Interviewer: The target is an SsgA family sporulation and cell division regulator from Microbispora: MIRYTSTPVTMWPGDLDAPAVPITARLHYDASDPYAVLLAFPGPSGTCTDGISWMFARALLFDGMDKPSGDCDIRIEPAEDEDWITFILHPLVEGAGLALHAPRETLARFLARTFEAVPMGGEASRIDWAAELAAVLGGAA

The starting binder is a nanobody, numbered sequentially along its chain: EVQLVESGGGLVQAGESLRLSCAASGSISSASSVGWYRQPPGKQREGVAAILVGDIPVYAESVKGRFAISKANAKNTVYLQMNSLRPEDTAVYYCKVGKNRQDYWGQGTQVTVSS

Structure prediction before any mutation:
């Protein structure tokens, strides 16, 4: 039973007309956290274990493939070139977002694998609601 | 702009099949995604099936194994084959096409499944 999927994704910061050096990030999906996707960037070791990560809704990625979608922390939208998807990441420091561009097909294949693990609408059946409630209520203590 | 027209809905008995069609006025070969959604009586609209880029189908858990989505680009048409229908499949079914950085929706077709 596959509960976890991960894929490298090459991302291009800045303007697609004059892109900077690409970054190899990783997308992660764990069926035990079925609503969420993790986008992980490499750290000083050259691996994502000591890098920066952004967690966001799988539904946000799905919607963002077709239309501008997101919130204050992360936006996902089709680029002007339809073969590319733009991520706009907002670190908490200031208002200037970081634009990163990823290939549409890589994201679509990743999403399809996540939907094989947990189909649309099947997310709630994979959450340990007792553990989630304990974490929320225990936080008050 | 894309106009979408669904057809093939109707009243059927549980266990029977229906095939929905969605005719598009524009090319769907350049669409970023195509899909089917449904709104059961008194509930929110929910995803049923979609074809992602590269012709990869994805399904809702409640319909996986019973429904099949397909498209015919030459006919600008999206299909939903619905087998082994159940009363809980009763809903208005909507076609959606993602194109030009926006979603286009059909008017919907009623599917009613009686026991």
């Amino acid at each position: 039973m596959i509960r976890y999927t991960s894929t490298p994704v090459t991302m291009w910061p800045g303007d697609l007309d004059a892109p900077a050096v690409p970054i190899t990030a990783r997308l992660h999906y764990d069926a035990s956290d079925p609503y969420a996707v993790l986008l992980a960037f490499p750290g000083p070791s050259g691996t994502c274990t000591d890098g920066i990560s952004w967690m966001f809704a799988r539904a946000l990625l799905f919607d963002g493939m077709d239309k501008p979608s997101g919130d204050c922390d992360i936006r996902i939208e089709p680029a002007e070139d339809e073969d590319w998807i733009t991520f706009i990441l907002h670190p908490l420091v200031e208002g200037a977002g970081l634009a990163l561009h990823a290939p549409r097909e890589t994201l679509a294949r990743f999403l399809a694998r996540t939907f094989e693990a947990v189909p649309m609408g099947g997310e709630a059946s994979r959450i340990d609601w007792a553990a989630e409630l304990a974490a929320v209520l225990g936080g008050a203590a | 702009e894309v106009q979408l027209v669904e057809s093939g809905g109707g009243l059927v008995q549980a266990g029977e099949s229906l095939r929905l069609s969605c005719a598009a006025s524009g090319s769907i070969s350049s669409a970023s995604s195509v899909g089917w959604y449904r709104q059961p009586p008194g509930k929110q609209r929910e995803g049923v099936a979609a074809i992602l880029v590269g012709d990869i189908p994805v399904y809702a858990e409640s319909v996986k194994g019973r429904f099949a989505i397909s498209k015919a680009n030459a006919k600008n048409t999206v299909y939903l084959q619905m087998n082994s229908l159940r009363p809980e499949d009763t809903a208005v079914y909507y076609c959606k096409v993602g194109k030009n950085r926006q979603d286009y929706w059909g008017q919907g077709t009623q599917v009613t499944v009686s026991s």

Where do they meet?

Designer: The nanobody's CDR2 lies against a helical surface that includes the target's Phe62, Ala108 and Phe115, and runs alongside its Met120 loop. CDR1 and CDR3 face a polar patch around the target's Asp66, Lys67 and Glu77. All structures and binding changes here are computed by a model, not measured. Each step is compared with the best design so far, the reference.

Interviewer: What happens with arginine 101 to glycine, in CDR3?

Designer: It ranks far worse. Arg101 makes a salt bridge with the target's Glu77, packs against Pro78 and hydrogen bonds to that proline's backbone. Glycine has no side chain to do this, and no reliable pose emerges.

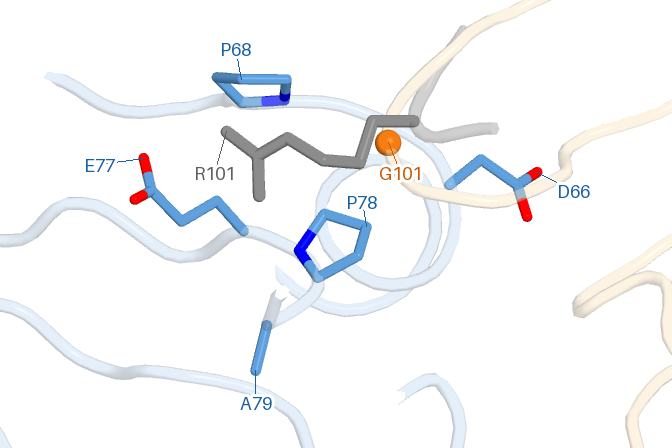
Arginine 101 to glycine near the target's Glu77 and Pro78, with the old side chain gray, the new residue orange and target residues blue. Here and below, any dashes link polar atoms that lie close in one sampled model; some don't hold up in repeat predictions, and the text doesn't count them.

Interviewer: And arginine 101 to methionine?

Designer: Predicted affinity falls sharply, and the binder's placement is again uncertain. Methionine is long enough to pack but has no charge or hydrogen bond donor in its side chain, so length alone seems insufficient.

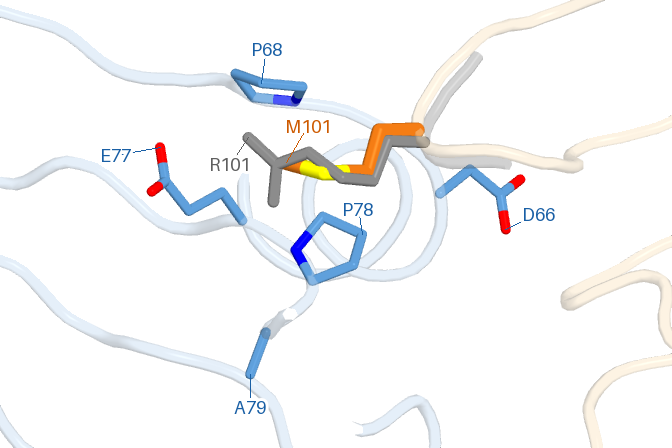
Arginine 101 to methionine, with the target's Glu77 and Pro78.

Interviewer: What about lysine 96 to aspartate, also in CDR3?

Designer: That is predicted to destabilize the complex severely. Lys96 forms a salt bridge with the target's Asp66. The variant has no dependable pose, but attraction presumably turns into repulsion.

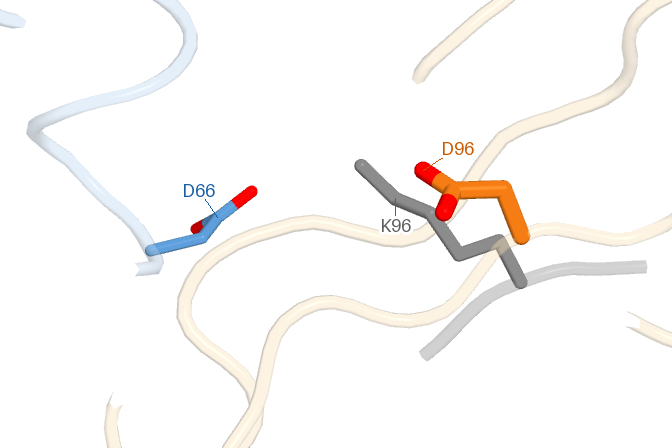
Lysine 96 to aspartate, with the target's Asp66.

Interviewer: In CDR2, how does leucine 52 to methionine fare?

Designer: It ranks worse. Leu52 rests against the target's Phe62 and Ala108, while the methionine version cannot be placed with confidence. A flexible, unbranched chain may fill that hydrophobic spot less snugly.

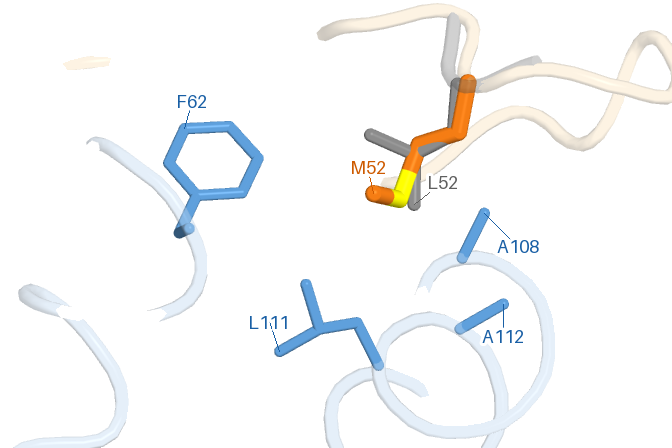
Leucine 52 to methionine, with the target's Phe62 and Ala108.

Interviewer: And next door, valine 53 to tryptophan?

Designer: Predicted affinity drops steeply. Val53 lies against the target's Arg104, and there may be no room for a double ring so close to the helix. Without a trustworthy pose, that remains an inference.

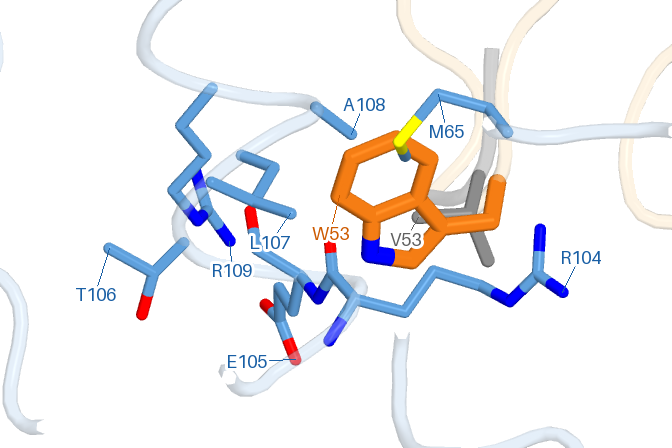
Valine 53 to tryptophan, laid onto the earlier design's pose, with the target's Arg104, Glu105 and Ala108.

Interviewer: What does valine 58 to isoleucine do in CDR2?

Designer: It ranks better and becomes the reference. Val58 touches the target's Ala112, Phe115 and Met120. Ile58 keeps the latter two and trades Ala112 for Phe62, so the extra carbon may fill this hydrophobic patch more fully. Elsewhere, the binder's Gln102 gains a backbone hydrogen bond with Asp66, while its Leu52 loses contact with Ala108.

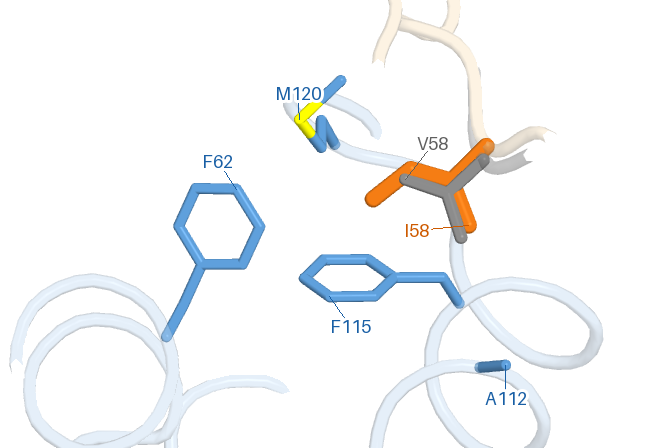
Valine 58 to isoleucine, with the target's Phe62, Ala112, Phe115 and Met120.

Interviewer: Back in CDR3, aspartate 103 to lysine?

Designer: The swap ranks far worse and leaves the pose unresolved. Asp103 sits near the like charge of the target's Asp66, but also packs against Lys67 and forms a salt bridge with it. Lysine would lose that bridge and could repel Lys67.

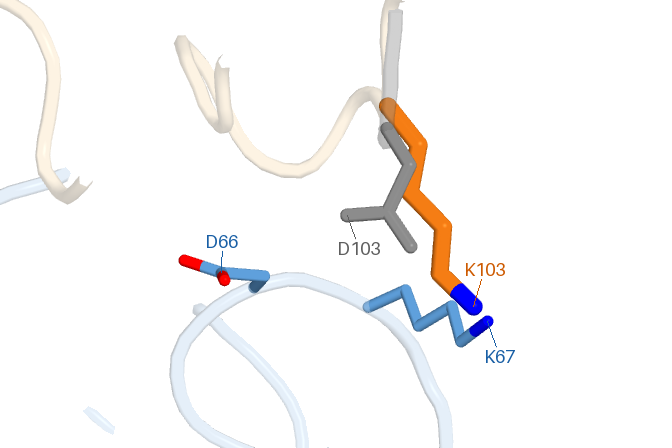
Aspartate 103 to lysine, laid onto the earlier design's pose, with the target's Asp66 and Lys67.

Interviewer: And aspartate 103 to serine?

Designer: Predicted affinity falls. Serine removes the repulsion with the target's Asp66, but only grazes that residue and Lys67. It seems too short to replace the lost bridge and packing.

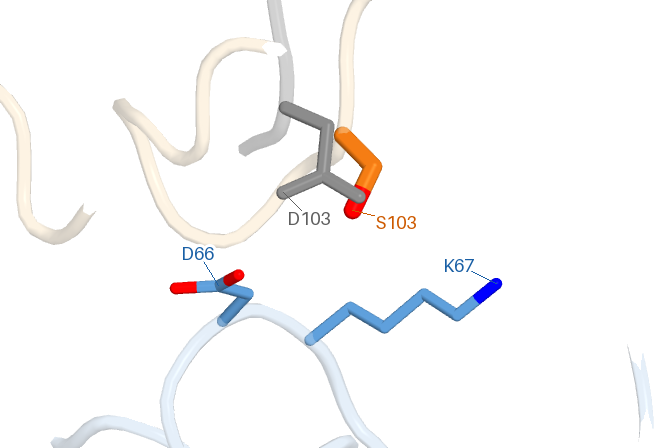
Aspartate 103 to serine, with the target's Asp66 and Lys67.

Interviewer: What about serine 32 to asparagine in CDR1, together with glutamine 102 to threonine in CDR3?

Designer: The pair is predicted to stabilize the complex, and both carry forward. Ser32 hydrogen bonds to the target's Asp66, whereas Asn32 bonds to Glu82 and packs against Arg104. Thr102 keeps the backbone bond with Asp66. The binder's Ile58 also picks up Ala112, and the backbone of its Arg101 bonds to Glu82. Neither swap appears alone, so the credit cannot be divided.

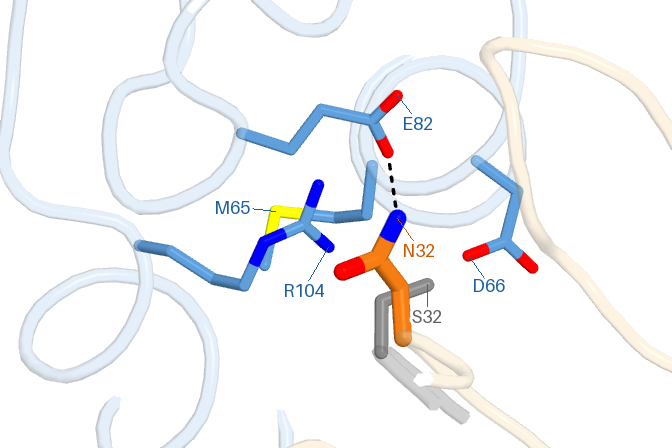
Serine 32 to asparagine, with the target's Asp66, Glu82 and Arg104.

Interviewer: How about tyrosine 59 to arginine, in CDR2?

Designer: It ranks much worse, with no convincing pose. Tyr59 pairs with the target's Met120 through a backbone hydrogen bond. Arginine could make that too, so the contacts don't explain the loss.

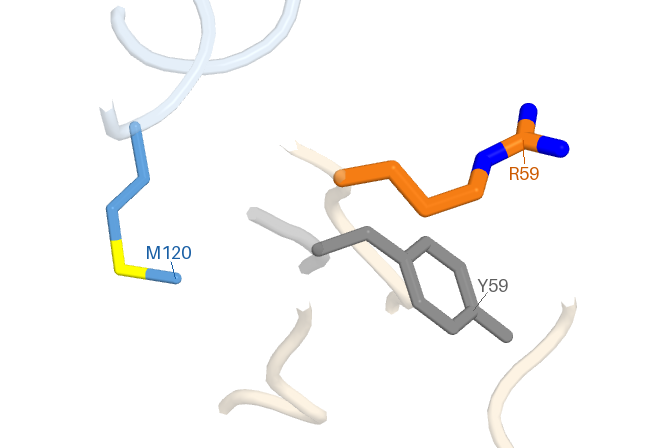
Tyrosine 59 to arginine, with the target's Met120.

Interviewer: And arginine 101 to histidine?

Designer: Predicted affinity falls a long way, and the pose becomes unreliable. Arg101 now engages the target's Glu77, Pro78 and Glu82. Histidine is shorter and mostly neutral. Like glycine and methionine, it probably cannot supply the far-reaching positive charge that suits Glu77.

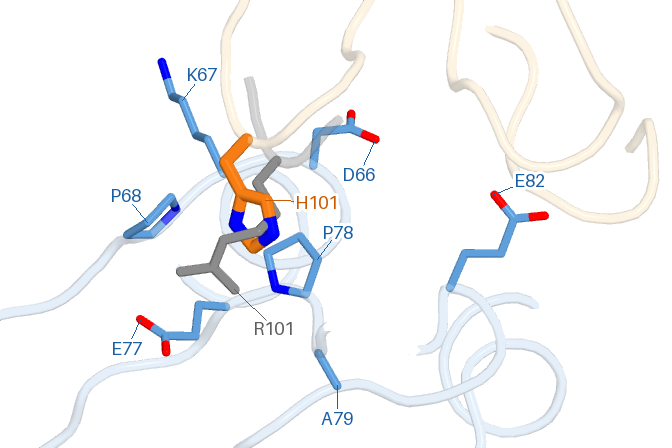
Arginine 101 to histidine, with the target's Glu77, Pro78 and Glu82.

Interviewer: What comes of leucine 52 to isoleucine?

Designer: This is predicted to stabilize the complex, so it joins the reference. Ile52 packs against the target's Phe62 and Ala108, as leucine can, and adds Leu111. Meanwhile the binder's Val53 gains Arg109 and its Ile58 loses Met120. Leucine, isoleucine and methionine are similar in size, so shape probably decides, with branching near the backbone fitting best.

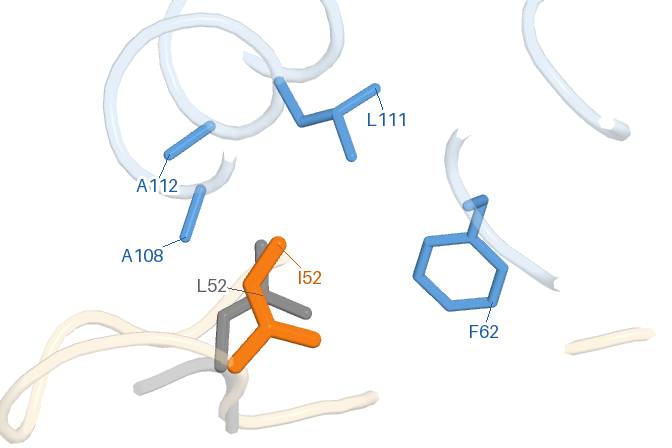
Leucine 52 to isoleucine, with the target's Phe62, Ala108 and Leu111.

Interviewer: And lysine 99 to arginine, in CDR3?

Designer: It ranks far worse, although the charge is unchanged. Lys99 only brushes the target's Glu82, and Arg99 makes no lasting contact. So small a difference in contacts doesn't account for the drop.

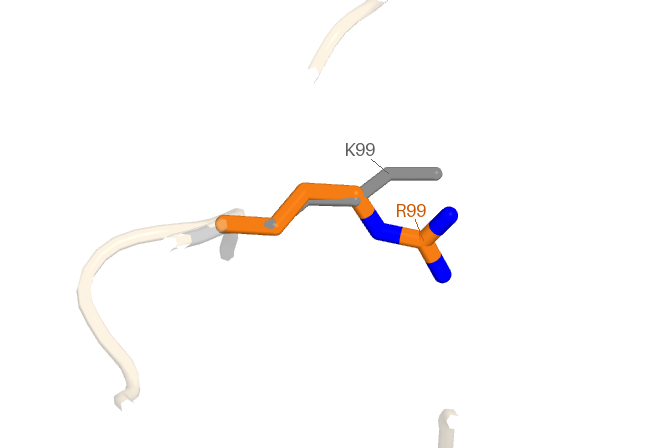
Lysine 99 to arginine, with the old binder laid onto the new pose and no target residue close enough to draw.

Interviewer: What if isoleucine 52 to leucine is combined with tyrosine 59 to leucine?

Designer: Predicted affinity falls, so Ile52 and Tyr59 stay. Leu52 gives up the target's Leu111, and Leu59 merely skims Pro119 and Met120, without the backbone bond. The binder's Val53 loses Arg109, though its Ile58 regains Met120. Undoing the earlier gain at position 52 probably contributes, leaving Leu59's share unclear.

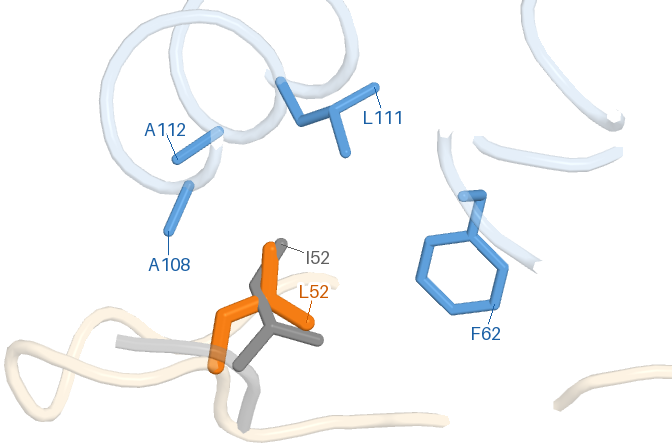
Isoleucine 52 to leucine, with the target's Phe62, Ala108 and Leu111.

Interviewer: What does aspartate 103 to glutamine do?

Designer: It ranks better and becomes the reference. The salt bridge with the target's Lys67 goes, but Gln103 hydrogen bonds to Asp66 and packs against both residues. A neutral amide seems to suit these neighbouring opposite charges. Aspartate and lysine would each repel one of them, and serine hardly reaches either.

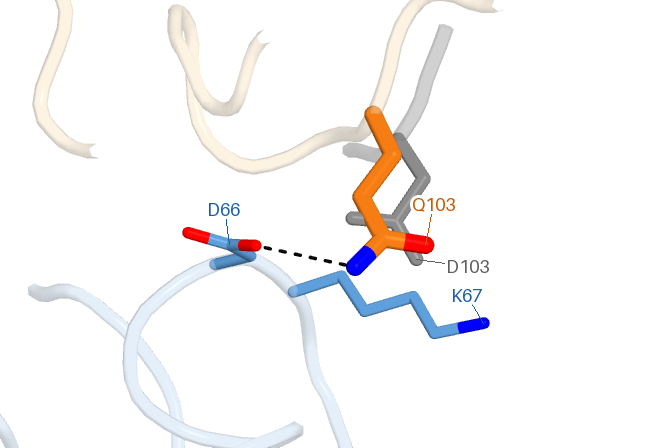
Aspartate 103 to glutamine, with the target's Asp66 and Lys67.

Interviewer: And valine 53 to methionine?

Designer: The swap is predicted to destabilize the complex. In the reference, Val53 lies against the target's Ala108 and Arg109, while Met53 touches Arg104, Glu105 and Ala108. Other CDR2 contacts disappear: Ile52 with Leu111, Ile58 with Ala112, and Tyr59's backbone bond with Met120. Taken with tryptophan, this suggests that larger side chains here unseat the loop.

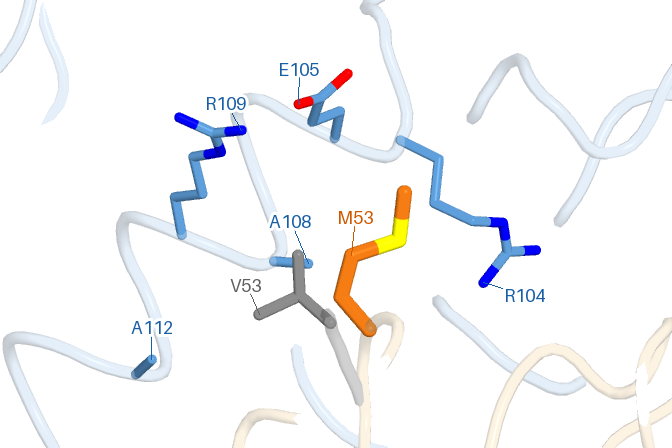
Valine 53 to methionine, with the target's Arg104, Glu105, Ala108 and Arg109.

Interviewer: Which design comes out best overall?

Designer: The one carrying Asn32, Ile52, Ile58, Thr102 and Gln103. It ranks far better than the start and has a confidently predicted interface. Its sequence is: EVQLVESGGGLVQAGESLRLSCAASGSISSANSVGWYRQPPGKQREGVAAIIVGDIPIYAESVKGRFAISKANAKNTVYLQMNSLRPEDTAVYYCKVGKNRTQYWGQGTQVTVSS

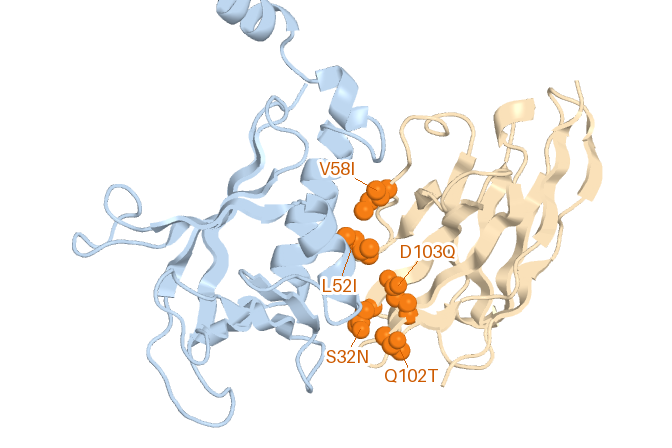
The whole final complex, with the target pale blue, the binder pale orange and side chains that differ from the start as orange spheres.

Interviewer: So what does this target want from a binder?

Designer: The predictions favor branched hydrophobic side chains on its helical surface: isoleucine at binder position 52 against Phe62, Ala108 and Leu111, isoleucine at 58 against Ala112, Phe115 and Met120, and a small valine at 53. The binder's Tyr59 and Glu61 hold the Met120 loop through backbone hydrogen bonds.

On the polar patch, they favor the binder's Arg101 facing Glu77 and Pro78, Lys96 facing Asp66, and a neutral glutamine at 103 reaching both Asp66 and Lys67. The binder's Ser33 and Thr102 also bond to Asp66 and its Asn32 to Glu82, though Asn32 and Thr102 are supported only as a pair.

They argue against bulk at 53, methionine at 52, losing the positive charge at 96 or 101, lysine or serine at 103, and, for reasons the contacts leave open, arginine at 59 or 99.